# Mutating a minibinder against Pseudoalteromonas TonB

The starting design was an 82-residue minibinder that laid a four-stranded sheet and its C-terminal tail against the protein TonB from Pseudoalteromonas.

Target sequence: MRTISTVIAIWALVGCSSSNNVEHDNNVIDLTNSNIPTEQYWQVSRSMIPIYPFKAAKKGVSGCVEFELVISSEGRVSEFQIIKSVPNEVFDLAARKALRKYEWKPASNNQSRHSIRTTFKLDFSVEPFKPVLECI

Starting design: MEEEIIELLLEKAKELVDEDEYELEILNTEEEYDEDEDAVIIGLAVKVKAKDGKEVAYYNLNYIDTGDDPYIYLTLMKFKFN

Structure prediction before any mutation:
């Protein structure tokens, strides 16, 4: 019987400090805890009107969706999450679909194209156009 | 088939306006499925703007197909962002 010796090369794990900073928002200016409006950095250059959810339209339901989002250096939304939804979940899908189509241009004070974290709200109103207090 | 329905919705929207006095702009189209109703819903959002710039209105037209007698639903809406 011939014994075949299998040499298993064990790759030593290199103990260099690993930093995953390449894939994340290294230079994102966070406006969410300030009084600085989004428009000082980025201005909407293309808006998108959501398709009104049919059941909400039929029942005369108005509301809003508010996002926390990142506007990238390219003037596109790179990250978002819903932080307010009124009524809960009713407009979420319509708002997300519209948000993905928004485009932004740098404001005069942001020609270097700094990325920002900010809030963004979409209001949905249908007849009889009654105010929604939670959306004001 | 979706494109044919969008054309139908657009023709319906054109019935709402006098194109000598108003401009109609297609803003969005989407398809949704309503699991509760087992219905395909195709939506068209349009902006209607008076050529004198004084009036703007937004309409949502939905084509609702429940597998029987499809219909169009028209909604006057307002939209705002900030």
């Amino acid at each position: 019987m011939r014994t075949i010796s299998t040499v298993i090369a064990i790759w030593a794990l290199v103990g260099c400090s690993s930093s995953n900073n390449v894939e994340h928002d290294n230079n994102v200016i966070d406006l969410t805890n300030s009084n600085i409006p989004t428009e000082q950095y980025w201005q909407v250059s293309r808006s998108m009107i959501p398709i009104y959810p049919f059941k909400a339209a039929k029942k005369g339901v108005s509301g809003c969706v508010e996002f926390e989002l990142v506007i990238s250096s390219e003037g596109r939304v790179s990250e978002f999450q819903i932080i307010k939804s009124v009524p809960n979940e009713v407009f979420d899908l319509a708002a997300r679909k519209a948000l993905r189509k928004y485009e932004w241009k740098p404001a005069s004070n942001n020609q270097s194209r700094h990325s920002i974290r900010t809030t963004f709200k979409l209001d949905f109103s249908v007849e009889p156009f009654k105010p929604v207090l939670e959306c004001i | 088939m979706e494109e044919e329905i969008i054309e139908l919705l657009l023709e319906k929207a054109k019935e709402l306006v006098d194109e000598d006095e108003y401009e109609l702009e297609i803003l969005n189209t989407e398809e949704e499925y309503d699991e509760d109703e087992d219905a395909v819903i195709i939506g068209l959002a349009v902006k209607v703007k008076a050529k004198d710039g004084k009036e703007v209105a937004y309409y949502n037209l939905n084509y609702i197909d429940t597998g029987d007698d499809p219909y169009i639903y028209l909604t006057l809406m307002k939209f705002k962002f900030n």

On the binder's first strand, L27 and N28 met TonB I49, and E30 formed salt bridges with TonB K97 and K101. Binder D34 and D36 paired with TonB K55, while binder I41, N62, I64 and Y73 gathered around TonB F54. The tail made backbone hydrogen bonds to TonB K121, D123 and S125.

All structures were predicted, and every effect came from comparing computed interfaces, not from measurement. Each variant was built on and compared with the best design so far, called the reference.

## L76K

L76K was predicted to improve binding and became the reference. On the fourth strand, leucine had rested against TonB F129, whereas lysine lay against TonB E127. A positive side chain plausibly suited this acidic neighbour, although no salt bridge appeared. Binder F79 also picked up TonB F124.

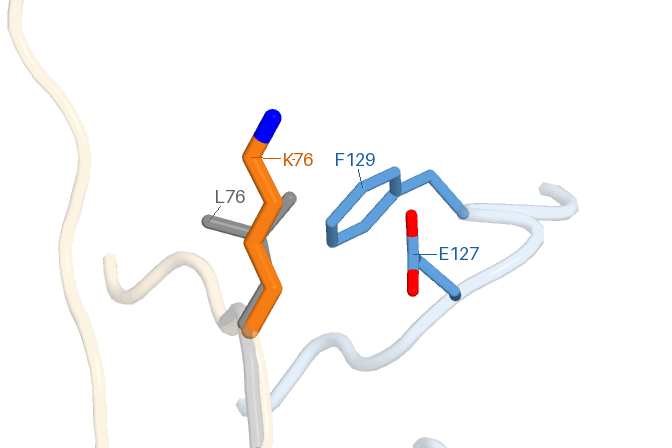
L76K beside TonB E127 and F129, with the old side chain in gray, the new one in orange and target residues in blue. These views use one predicted model apiece and draw its polar contacts as dashes; the text follows the consensus of the predictions, so the two can differ.

## K80Y

The tail mutation K80Y scored below the reference and was dropped. Tyrosine kept the backbone hydrogen bond to TonB D123 and added packing against it. Removing a positive charge near that aspartate may have cost more than the ring supplied.

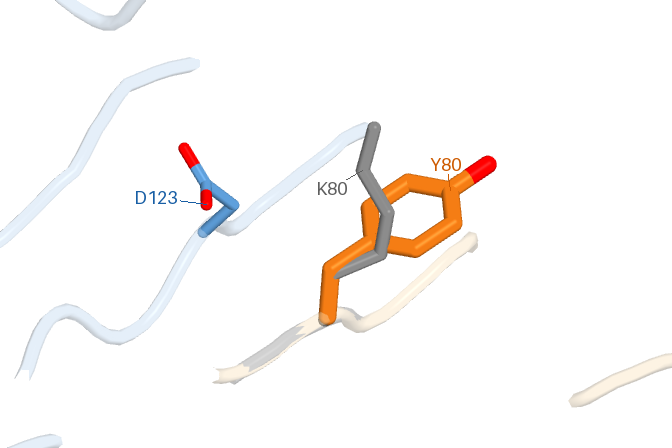
K80Y next to TonB D123.

## Y73E

With Y73E the modelled interface improved, and the mutation was carried forward. The fourth-strand tyrosine had covered TonB F54, A57 and K58; glutamate only grazed F54 and K58. Binder D34 and E37 now reached F54, and binder E31 gained a backbone hydrogen bond to TonB K97, though binder F79 left TonB F124. Losing the bulky ring perhaps let the sheet settle differently.

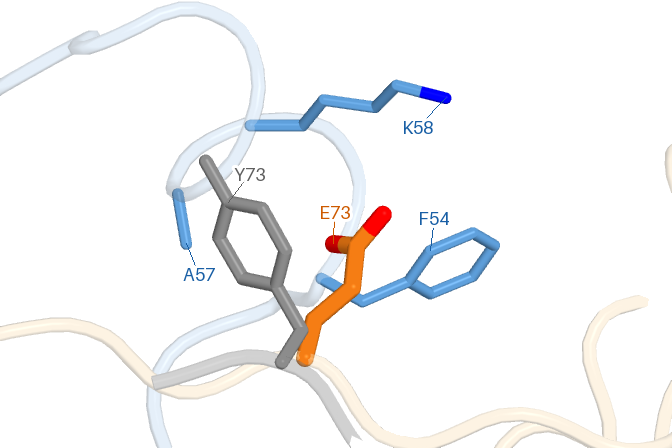
Y73E with TonB F54, A57 and K58.

## K78H

K78H scored level with the reference and was not kept. Like lysine, histidine lay against TonB F129 and held the tail's hydrogen bond to TonB S125, a backbone interaction that does not directly involve the side chain.

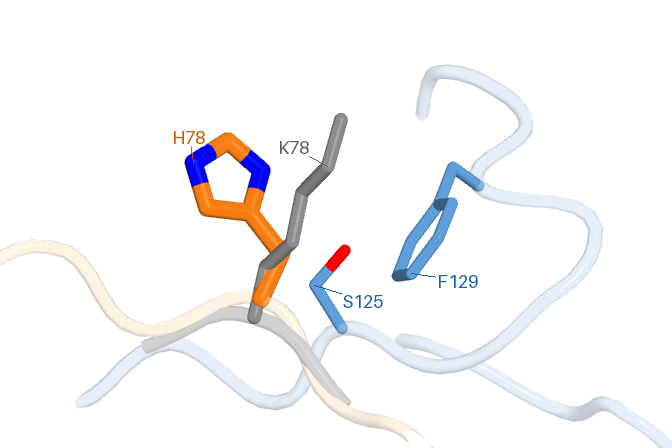
K78H alongside TonB S125 and F129.

## N62Q

N62Q brought a large predicted loss. Both amides, on the third strand, bonded to the backbone of TonB Y52 and touched F54. However, binder D34 and E37 came away from F54, and binder E31 lost its bond to TonB K97. Accommodating the extra methylene may have displaced the surrounding sheet.

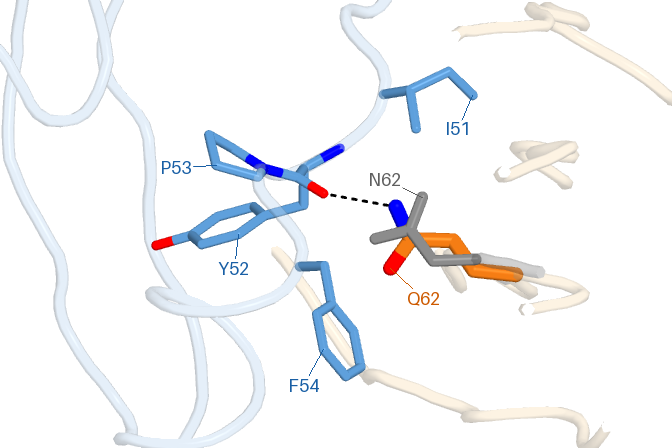
N62Q near TonB I51, Y52, P53 and F54.

## M77E

The M77E variant was a far poorer predicted binder. Methionine, at the start of the tail, had sat against TonB I49 and Y52. The variant could not be placed reliably, so its contacts were unknown, but a negative charge would probably be costly against those largely nonpolar side chains.

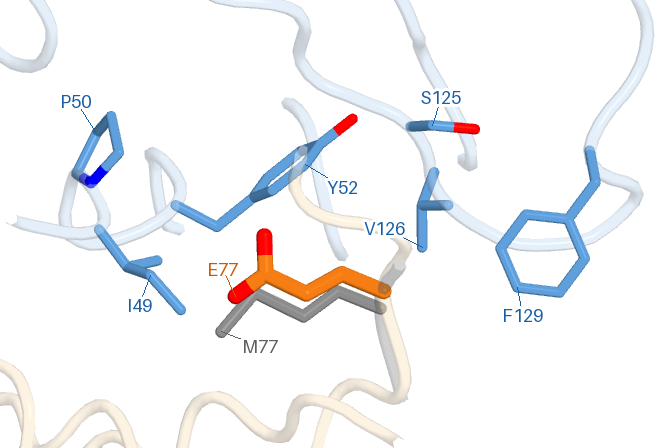
The site of M77E among TonB I49, P50, Y52 and V126.

## N28Q

N28Q scored far below the reference. Asparagine had touched TonB M48 and I51 while hydrogen bonding to K101 and the I49 backbone; glutamine retained only the I51 contact. The salt bridge from binder E30 to TonB K101 and the bond from binder N62 to TonB Y52 also disappeared. This network seemed to require the shorter amide.

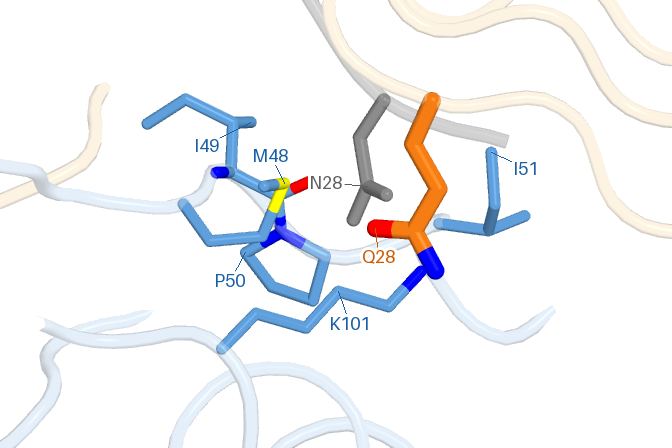
N28Q with TonB M48, I49, I51 and K101.

## K76V/K78L

Together, K76V/K78L were predicted to impair binding severely. The lysines had contacted TonB E127 and F129, respectively, and no trustworthy arrangement emerged without them. Lost positive charge near E127 was one possible cause, but the two mutations could not be judged separately.

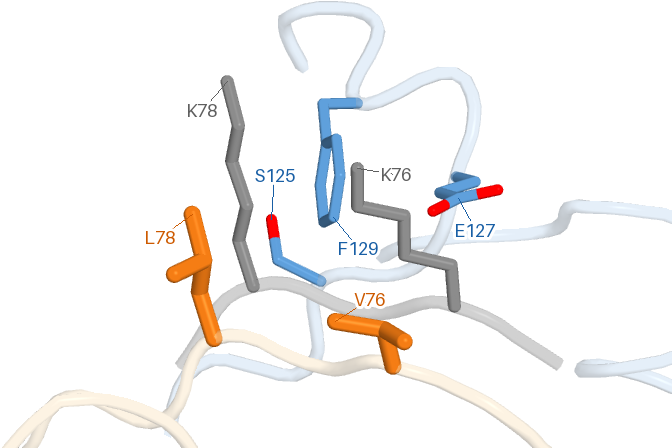
The sites of K76V/K78L by TonB S125, E127 and F129.

## K78R

K78R made essentially no predicted difference, and the reference stood. Arginine preserved the backbone bond to TonB S125 and the contact with F129. Lysine, histidine and arginine thus appeared interchangeable here.

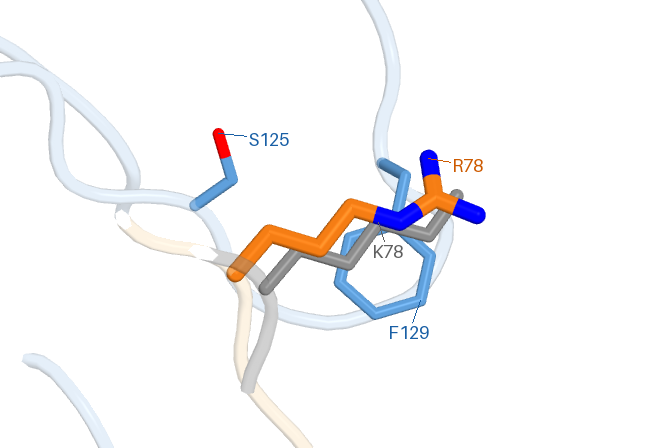
K78R against TonB S125 and F129.

## I41F/I64V

The modelled interface deteriorated sharply with I41F/I64V. Both positions, on the second and third strands, still touched TonB F54, now joined by binder Y71 and E73. Yet binder D34 left that ring, and binder D36 lost its salt bridge to TonB K55 as binder E37 gained one. Crowding by the new phenylalanine was plausible, though neither mutation was tested alone.

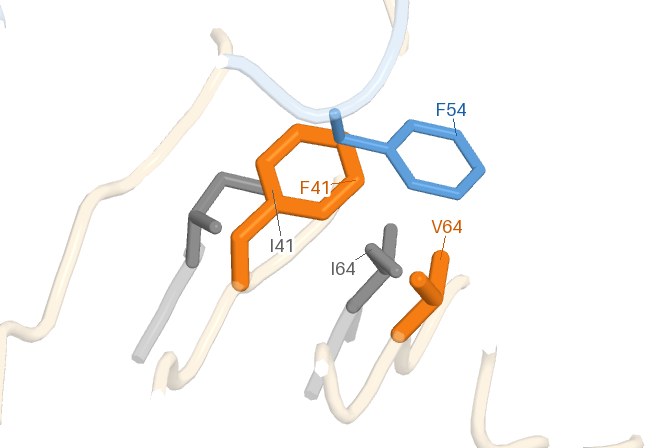
I41F/I64V around TonB F54.

## M77S/K78L

M77S/K78L produced a much poorer predicted binder. Serine reached TonB Y52 but not I49, while leucine kept the lysine's contacts with TonB S125 and F129. Farther off, binder N28 and E30 both let go of TonB K101. Serine may have been too short, but K78L had now featured in two large losses and could also have contributed.

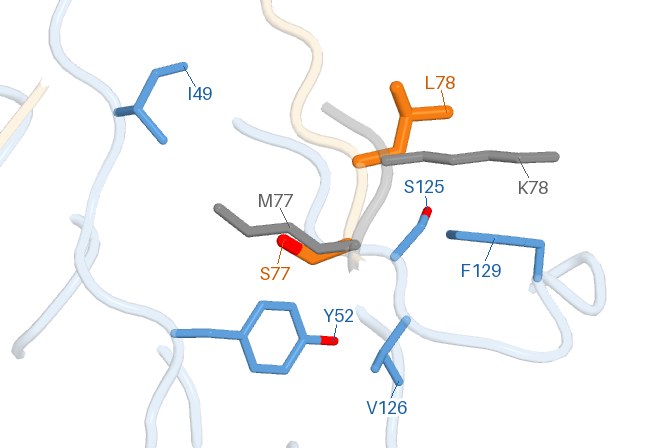
M77S/K78L with TonB I49, Y52, S125 and F129.

## E37S

E37S gave a predicted loss. The loop glutamate had leaned on TonB F54, which serine hardly reached. Since no other contacts changed, the longer side chain probably helped by covering the ring, or through its charge near TonB K55.

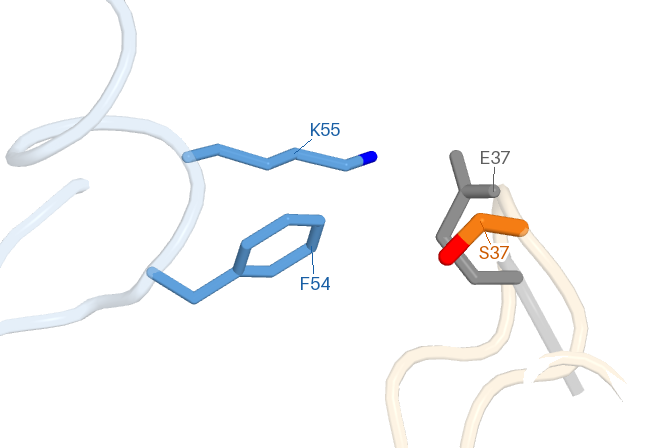
E37S near TonB F54 and K55.

## L27F

L27F was predicted to impair binding strongly. On the first strand, leucine had touched only TonB I49; phenylalanine spread onto S47 and M48 as well, while binder K76 lost TonB E127. The broader local packing did not explain so large a drop.

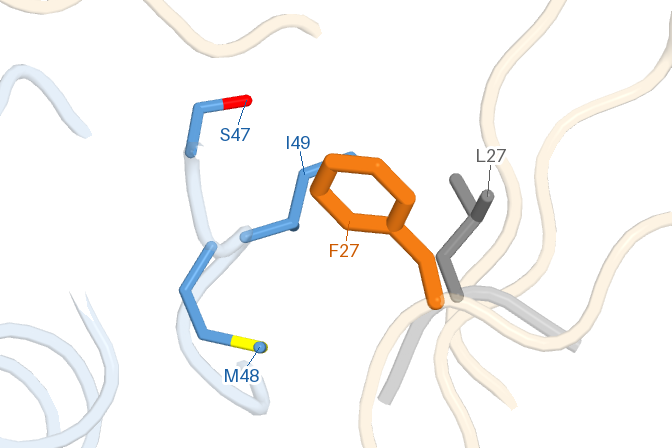
L27F beside TonB S47, M48 and I49.

## D36M/G43A

D36M/G43A fell far below the reference. Methionine gave up the loop's salt bridge to TonB K55, and alanine on the second strand pressed against TonB I51, which glycine had scarcely met. Binder N28 and E30 also lost TonB K101. The missing charge, the added methyl group or both could have been responsible.

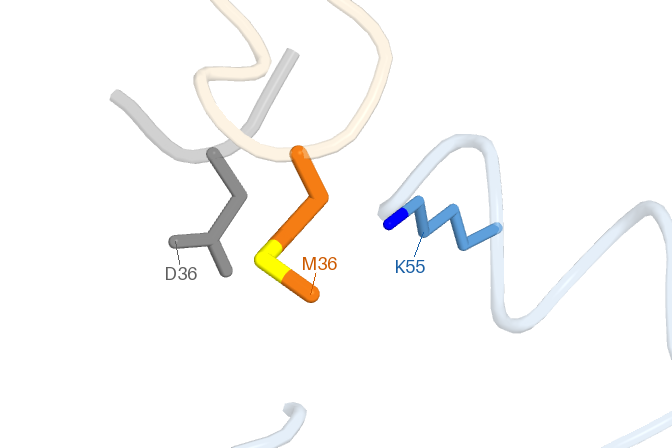
D36M next to TonB K55.

## K76R

K76R left predicted binding about unchanged and was not adopted. Arginine stayed against TonB E127, added a backbone hydrogen bond to it and reached F129. The extra contacts brought no net benefit, suggesting that either long, positive side chain sufficed.

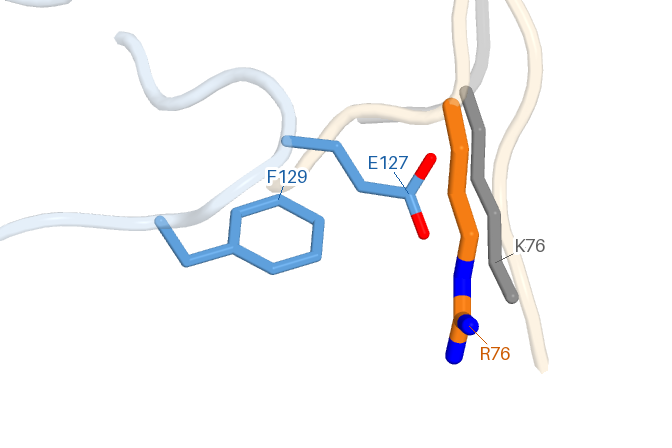
K76R with TonB E127 and F129.

## M77Q

M77Q scored above the reference and replaced it. Glutamine lay against TonB I49 and Y52 just as methionine had, so the contacts did not explain the gain. Its contrast with the similarly shaped glutamate suggested that this site tolerated polarity but not negative charge.

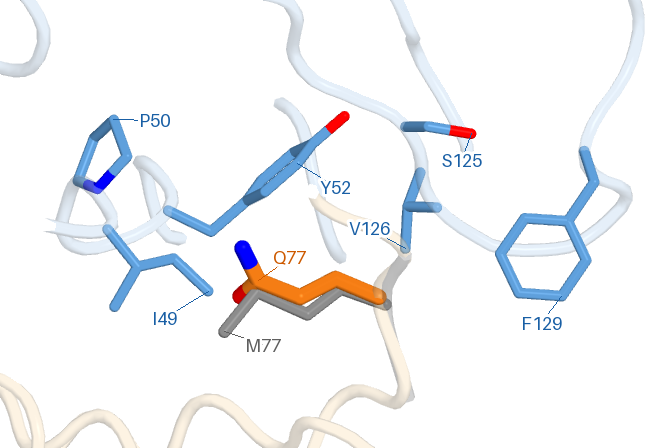
M77Q among TonB I49, P50, Y52 and V126.

## L24I/I64V

L24I/I64V yielded a predicted gain, and both mutations were kept. Neither residue at first-strand position 24 made lasting contact with the target, and the smaller V64 still met TonB F54. Binder E73 gained TonB A57, while binder Y58, N60 and Q77 lost packing against TonB I49, I51 and Y52, respectively. Neither mutation could be credited alone, but the result made I41F the likelier cause of the earlier I41F/I64V loss.

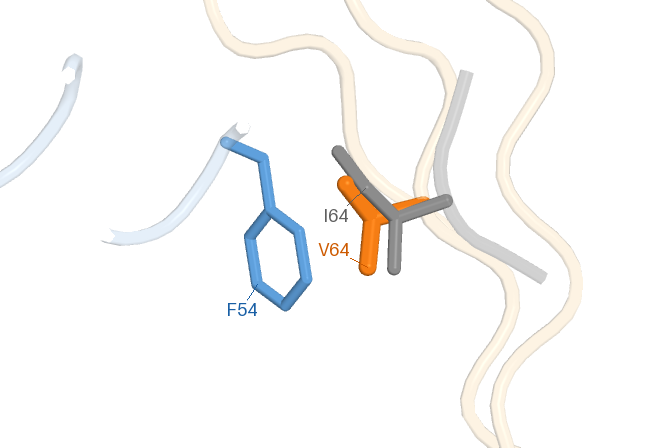
I64V against TonB F54.

## N60F

With N60F the modelled interface deteriorated greatly. The third-strand asparagine had rested on TonB Y52 and hydrogen bonded to its backbone. The variant had no dependable placement, perhaps because phenylalanine's side chain cannot make that bond and needs much more room.

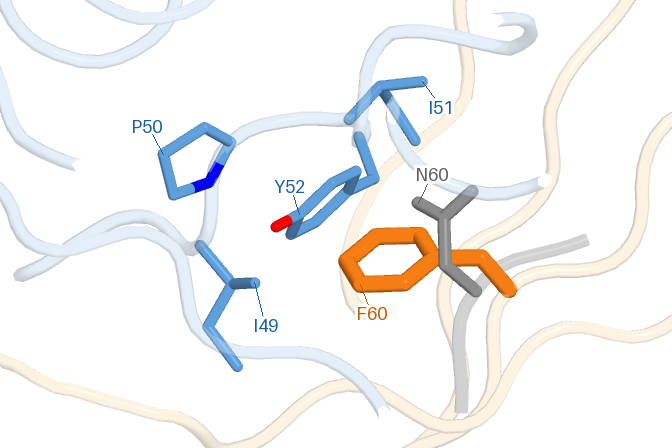
The site of N60F by TonB I49, P50, I51 and Y52.

## L24I/I64V/Y73E/L76K/M77Q

The best design carried L24I/I64V/Y73E/L76K/M77Q. It was a far better predicted binder than the starting design, and its interface was modelled with confidence.

Final design: MEEEIIELLLEKAKELVDEDEYEIEILNTEEEYDEDEDAVIIGLAVKVKAKDGKEVAYYNLNYVDTGDDPYIELTKQKFKFN

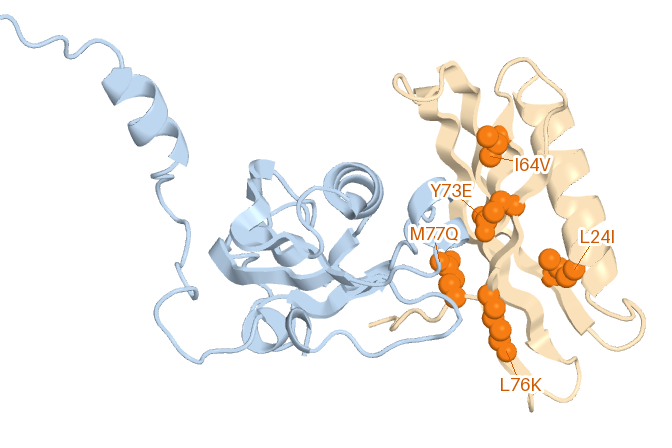
The whole final complex, with TonB in pale blue, the binder in pale orange and side chains that differ from the start as orange spheres.

## What the predictions favored against TonB

At the centre of the interface, the predictions favored asparagines at binder positions 28, 60 and 62, bonded to the backbone of TonB I49 and Y52. Modest aliphatic side chains suited the nearby packing, with binder L27 on TonB I49 and binder I41 and V64 on TonB F54. Acidic residues complemented the target's lysines: binder E30 paired with K101, and binder D34, D36 and E37 with K55.

Toward the binder's tail, the preferences were glutamate over tyrosine at 73, lysine or arginine at 76, and a long, neutral side chain, best of all glutamine, at 77. Position 78 accepted lysine, arginine or histidine, and lysine was preferred to tyrosine at 80.

The predictions disfavored longer amides at binder positions 28 and 62, phenylalanine at 27, 60 and probably 41, serine at 37, and negative charge at 77. Combinations containing K78L or D36M also fared badly. Overall, matching side-chain length and charge to this surface appeared to matter more than adding hydrophobic bulk.